The target was a bacterial DUF2442 domain-containing protein.

Target sequence: MILHVKEAKYLHDYVIWLCFNDGAEGEVNLSNELEGEIFSPLKDIQKFRSFKVDPILGTIVWENGADLAPEFLYENMKILA

Starting antibody Fv, with heavy (HC) and light (LC) chains each numbered sequentially: VH: QVQLVQSGAEVKKPGASVKVSCKAFGYTFTRHNIHWVRQAPGQGLEWVGWINPGDGEANYAQKFQGRVTMTRDTSISTAYMELSRLRSDDTAVYYCARFSRFVDENIIWGQGTMVTVSS VL: DIQMTQSPSSVSASVGDRVTIACRASESIDNYLNWYQQRPGKAPQLLIYAASNLKSGVPSRFSGSGSGTDFTLTINSLQPEDFATYYCQQLYSDTPTFGGGTKLEIK

Predicted starting complex, target first:
């Protein structure tokens, strides 16, 4: 099955709630992932909150073009009840 | 196809323990919680608890705290529920289930395991 | 824990009738409510998820409505196969709880 993000919502700090096309849902903490040329600008919380689900890429994308692989998000999120 | 297959019926005496297994097929076992629900004869559905198969964290209904243990073996995609110090009112069908708020295909029940506790 | 109260506890009705079953939560659960049908000797089967969405393959005579604390399952034009017990379940909290059930008997 090809994984894709179905829905995403900002929660707090650098934490995003995610729901995948297989029904899994969880929270990912991205505070340690905001390094390098593309991701370091997202330390600004207003820019961090700009993400949207891109249905073609099947993942979250920020206004500056940054994205994260659906598999990375899926494997690293904390599963919620 | 996604399914949950449970171990067979058990007959136990009061004071004993029972361990029911639930094997998952057709999905990523570690990414979805497994819930346990029981139903005494002629009664309604009663939530027992859940386990996160990824890290083994479990949460139990207060009524069962201290008597129930939920575990899993990720190498064989199997969850377990063990209930100790059995009494006659633990007689019930025990279900494992996967629930979802958003995707109906991910709401799956096992076939149930009858546990009978009698002297 | 969030208490789920179903009413009525049982109902008798004829084929072709319309039946309404209510479910009330002790606090707001938004729309995170499922409805299940359970036939004797079988595991529960999903009818409605997220308060109002029909599971694929469920007949259109079933419908769900409500949000917050008050929810309704409606069965239009009852059929003989609708003889079963119906349960609501909240999925708002991490301790999902069920209503007490409504037994539907067909005359």

Every structure and binding effect described here was computed, and none was measured.

## HC S100Y

HC Ser100, in CDR-H3, only grazed target Gly23. The S100Y variant was predicted to be a weaker binder than its parent, the starting design. It could not be placed reliably on the target, possibly because a tyrosine ring needs more room than this spot offered.

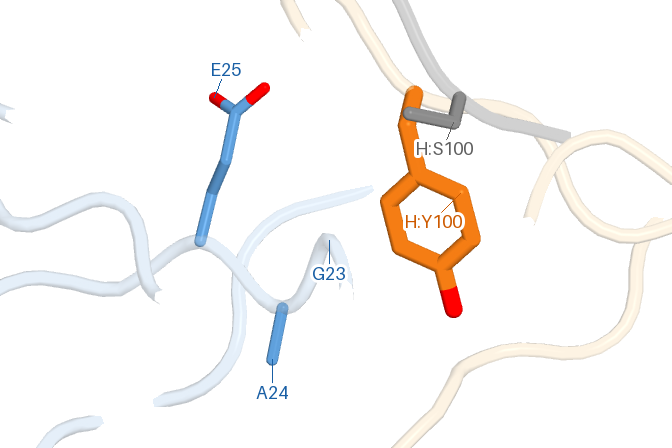
HC S100Y near target Gly23, Ala24 and Glu25, with the old side chain in gray, the new one in orange and target residues in blue. Each close-up shows one of several predicted models, with close polar atoms joined by dashes; some don't hold up in repeat predictions, and the text doesn't count them.

## HC F102Y

HC Phe102, also in CDR-H3, rested against target Trp17 and Cys19. When F102Y went into the binder, predicted affinity fell. No dependable pose emerged, but tyrosine adds only a hydroxyl, which may be costly to bury against these nonpolar residues.

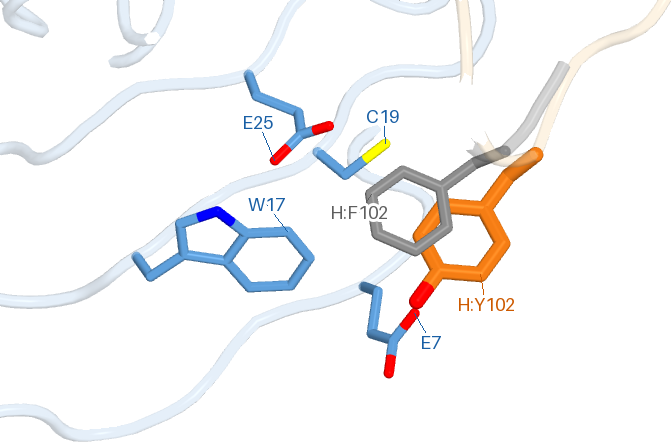
HC F102Y with target Glu7, Trp17, Cys19 and Glu25.

## HC R31L

HC Arg31, in CDR-H1, hydrogen-bonded to the backbone of target Tyr74 and Met77 and lay against Tyr74 and Ile79. As a variant of the parent, R31L was a weaker predicted binder. Its pose was uncertain, though shorter, branched leucine may be unable to follow arginine's path along the surface.

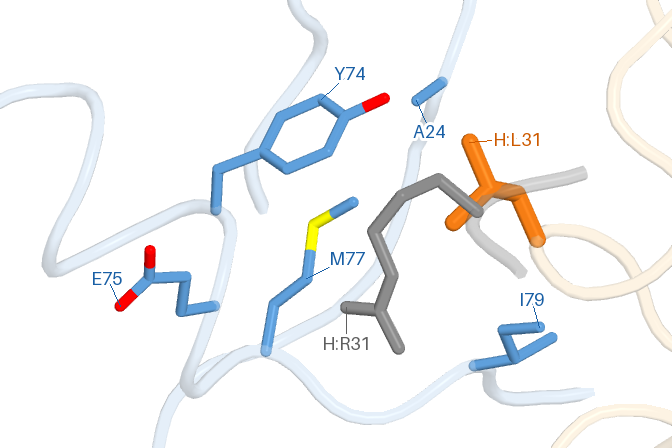
HC R31L with target Tyr74, Met77 and Ile79.

## HC F102M

F102M replaced the HC ring lying on target Trp17 and Cys19 with a flexible thioether. With it, the modelled grip was about the same, and the parent was kept. HC Met102 touched target Glu7 and Cys19 and made a backbone hydrogen bond to Lys6, suggesting that a nonpolar side chain could serve here without being aromatic.

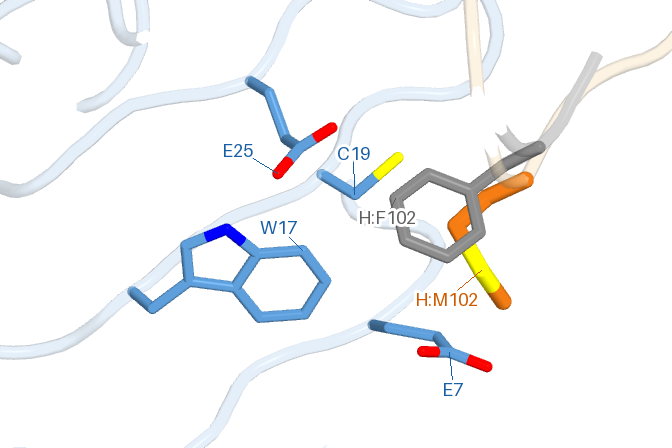
HC F102M beside target Glu7, Trp17 and Cys19.

## LC D94E

LC Asp94, in CDR-L3, leaned on Ala81, the target's last residue. The D94E variant was no different from the parent in predicted binding and was not carried forward. LC Glu94 kept the same contact, so there seemed to be room for a longer acid but no benefit from it.

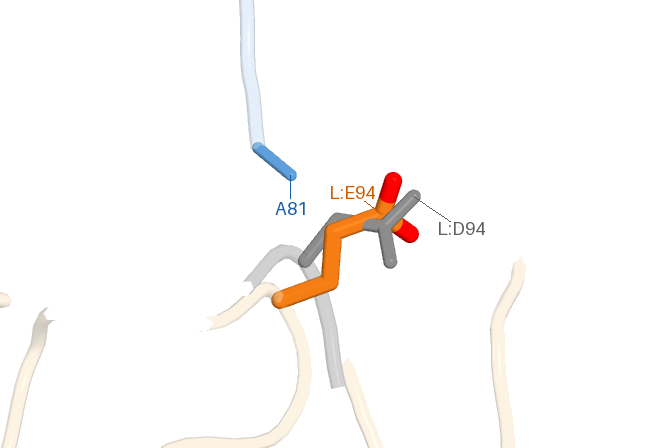
LC D94E beside target Ala81.

## HC R31E

R31E reversed the charge of the HC residue that contacted target Tyr74, Met77 and Ile79. Once it was introduced, computed affinity dropped. The variant had no trustworthy pose. Glutamate cannot donate hydrogen bonds to backbone carbonyls, and nearby target Glu75 may also have repelled it.

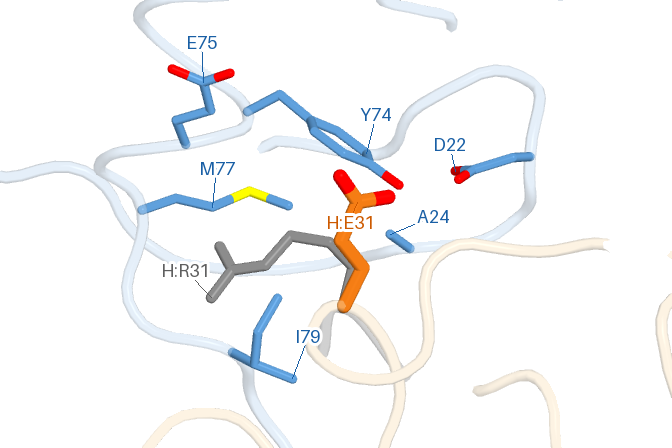
HC R31E laid onto the parent's pose, with target Asp22, Tyr74, Glu75, Met77 and Ile79.

## HC R31Y

R31Y put an aromatic ring where HC Arg31 reached the backbone of target Tyr74 and Met77. Relative to the parent, this variant was expected to bind more weakly. Its contacts could not be assigned with confidence, but a broad, rigid ring may fit poorly where a slender chain lay.

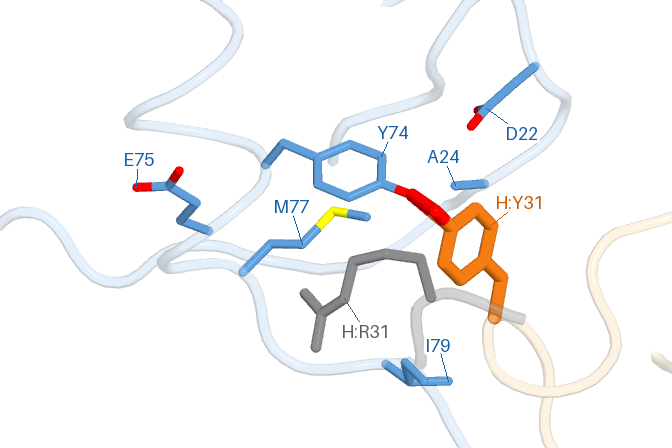
HC R31Y near target Tyr74, Met77 and Ile79.

## LC S52T

LC Ser52, in CDR-L2, had no consistent contact with the target. With S52T, the binder was predicted to hold on about as well, and the parent stayed. LC Thr52 found no lasting partner either, which probably explains why the extra methyl group mattered little.

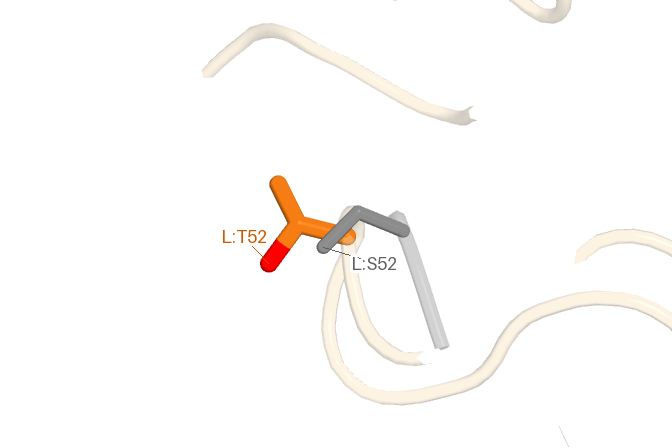
LC S52T, with no target residue close enough to draw.

## HC T30I

HC Thr30, in CDR-H1, just brushed target Ile79. The T30I variant was a weaker predicted binder than the parent. It gave no reliable pose, and so faint an original contact does not explain the loss.

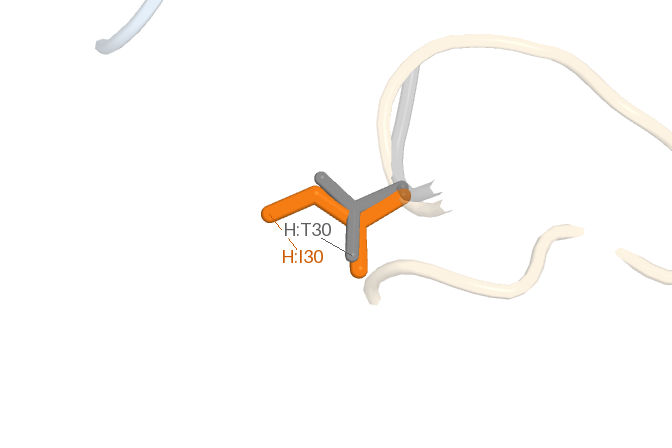
HC T30I, with no target residue within drawing range.

## LC D94I

D94I swapped the LC acid next to target Ala81 for a branched hydrocarbon. When it went in, modelled affinity fell, and the pose became uncertain. Since glutamate was tolerated, this position may prefer a charged or polar group, or may not accommodate branching close to the backbone.

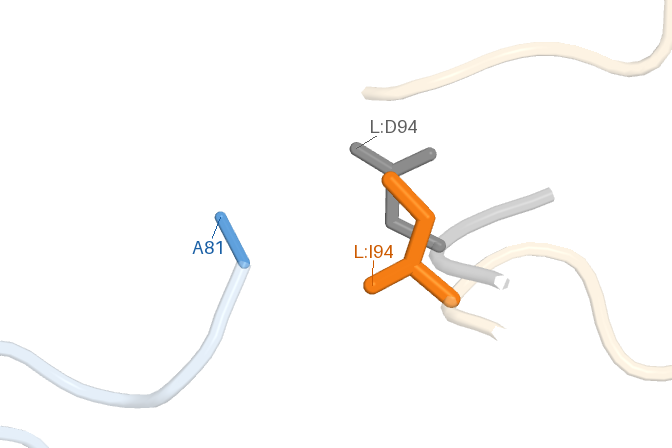
LC D94I beside target Ala81.

## HC N106K

HC Asn106, in CDR-H3, hydrogen-bonded to the backbone of target Asp22 and nestled against Asp22 and Gly23. As a variant of the parent, N106K was computed to bind more weakly. No convincing pose was found. Lysine might seem a natural partner for an aspartate, but this close backbone contact probably suited a compact amide better.

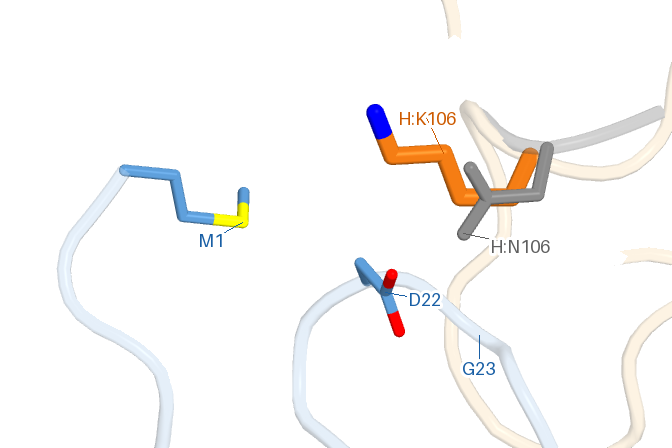
HC N106K with target Met1, Asp22 and Gly23.

## HC R31M

R31M removed the charged group of HC Arg31, the residue bonded to the backbone of target Tyr74 and Met77. With this substitution, the predicted grip stayed about the same, and the parent was retained.

HC Met31 lost the hydrogen bonds but lay along target Tyr74, Met77 and Ile79, while HC Asn52 gained a contact with Ile79. Packing by a long, unbranched chain apparently made up for the missing bonds.

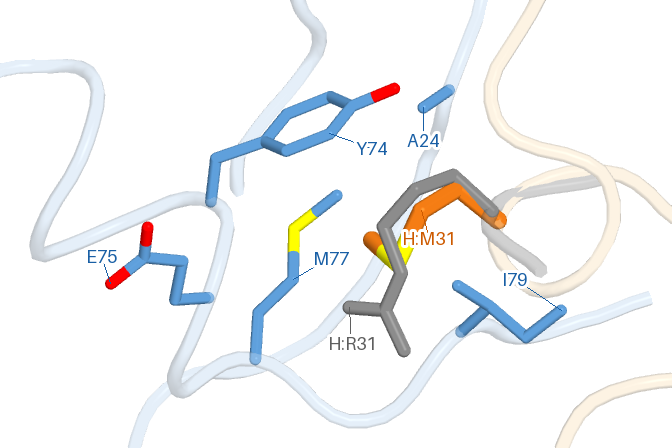
HC R31M alongside target Tyr74, Met77 and Ile79.

## HC R31F

R31F brought a nonpolar ring to the HC position lying against target Tyr74 and Ile79. The variant was predicted to bind more weakly than the parent and could not be placed with confidence. Together with leucine, tyrosine and methionine, it suggested that reach and flexibility mattered more here than hydrophobicity alone.

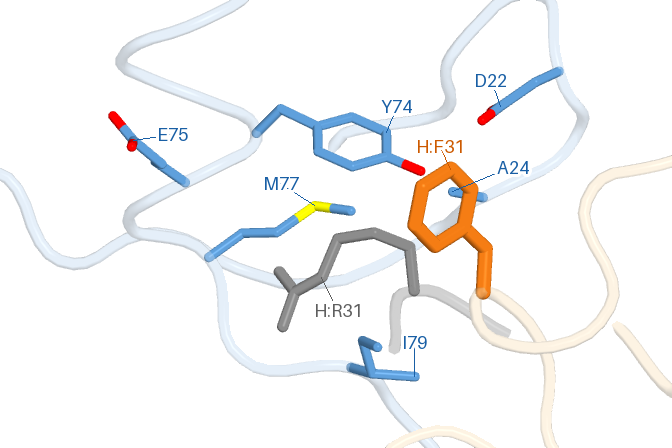
HC R31F near target Tyr74, Met77 and Ile79.

## HC N33G

HC Asn33, in CDR-H1, hydrogen-bonded to the backbone of target Leu80. When N33G removed that side chain, predicted affinity rose, and the variant became the new parent.

HC Gly33 only skimmed target Ile79, but the pose shifted. New contacts formed between HC His35 and target Ala81, HC Trp50 and target Leu80, and HC Arg31 and target Ala24. In exchange, HC Arg31 lost its bond to target Met77 and its contact with Ile79, and HC His32 lost its hydrogen bond to target Asp22. Glycine's small size or backbone freedom may have let the target's tail settle more favorably against the heavy chain.

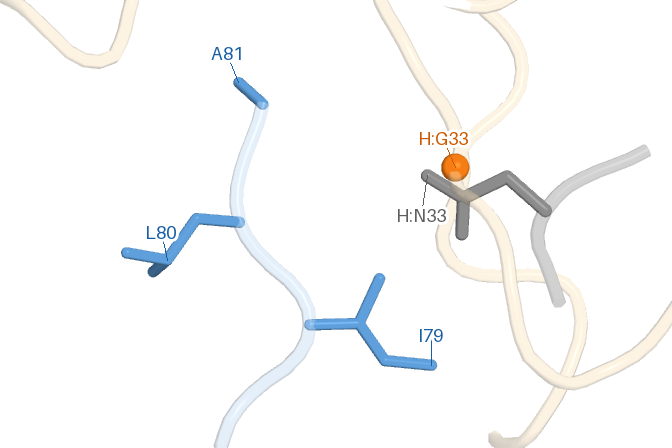
HC N33G with target Ile79, Leu80 and Ala81.

## HC A58T

HC Ala58, in CDR-H2, made no persistent contact with the target. As a variant of the N33G parent, A58T was a stronger predicted binder, and it was carried forward. HC Thr58 made no persistent contact either, so the contacts do not explain the gain. An indirect effect on the loop is possible.

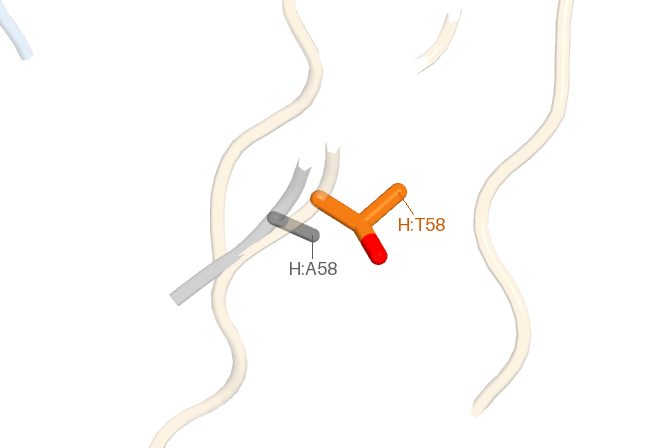
HC A58T, with no target residue near enough to show.

## HC N106H

In the N33G/A58T parent, HC Asn106 hydrogen-bonded to target Glu25 and the backbone of Gly23. With N106H, the modelled grip worsened. HC His106 kept both bonds and pressed against target Gly23, but a salt bridge between HC Arg31 and target Glu75 disappeared. The bulkier side chain may have nudged the binder enough to disturb that pairing.

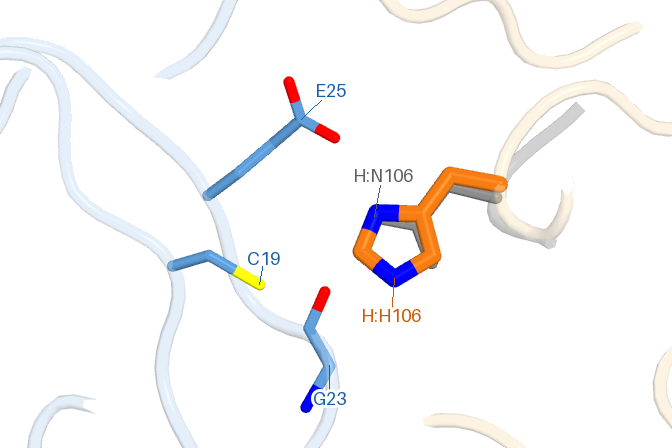
HC N106H with target Cys19, Gly23 and Glu25.

## HC V103S

HC Val103, in CDR-H3, sat against target Trp17 in the parent. When V103S was introduced, predicted affinity fell sharply.

HC Ser103 still touched target Trp17. Elsewhere, HC Thr28 gained a hydrogen bond to target Asp22, HC Arg98 gained one to the backbone of target Gly23, and HC His32 met target Glu25. However, the salt bridge from HC Arg31 to target Glu75 was lost. That loss, along with a small polar group's poorer coverage of the tryptophan, probably outweighed the additions.

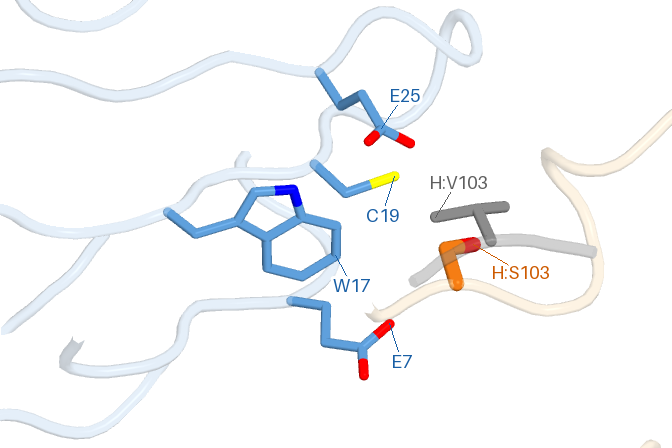
HC V103S with target Glu7, Trp17, Cys19 and Glu25.

## What the predictions favor

The best design was HC N33G/A58T. It was predicted to bind far better than the start, with moderate confidence in its modelled interface.

Final sequence: VH: QVQLVQSGAEVKKPGASVKVSCKAFGYTFTRHGIHWVRQAPGQGLEWVGWINPGDGETNYAQKFQGRVTMTRDTSISTAYMELSRLRSDDTAVYYCARFSRFVDENIIWGQGTMVTVSS VL: DIQMTQSPSSVSASVGDRVTIACRASESIDNYLNWYQQRPGKAPQLLIYAASNLKSGVPSRFSGSGSGTDFTLTINSLQPEDFATYYCQQLYSDTPTFGGGTKLEIK

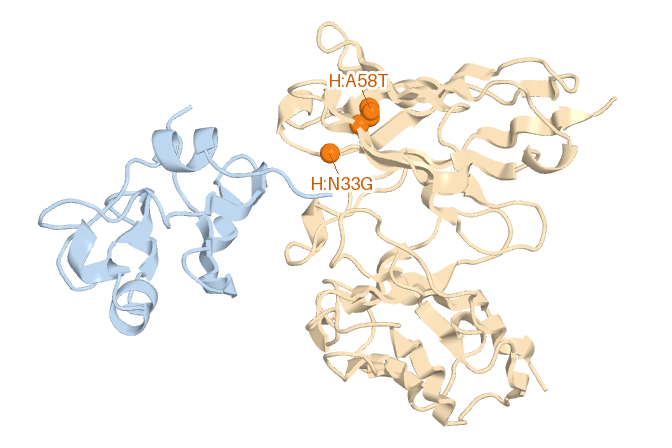
The final complex, with the target in pale blue, the binder in pale orange and side chains that differ from the start as orange spheres.

On the target's strands, the predictions favored nonpolar cover for Trp17, supplied by HC Val103 and HC Phe102, which also reached target Lys9 and Leu11. Polar partners served the neighboring acids: HC Ser100 and Asn106 hydrogen-bonded to target Glu25, and HC Arg101 formed a salt bridge with target Glu27.

At the target's helix, they favored a long, flexible residue at HC 31, where arginine engaged target Tyr74 and Glu75. Methionine was comparable at HC 31 and HC 102, though it was tried only before the pose shifted. Near the target's tail, glycine was preferred to asparagine at HC 33, with HC His35 and Trp50 resting on target Ala81. Threonine at HC 58 helped for unclear reasons.

The predictions argued against bulkier residues at HC 100 and 106, against leucine, rings or an acid at HC 31, and against isoleucine at HC 30 or LC 94. They also disfavored hydroxyl groups facing target Trp17, whether from tyrosine at HC 102 or, most strongly, serine at HC 103.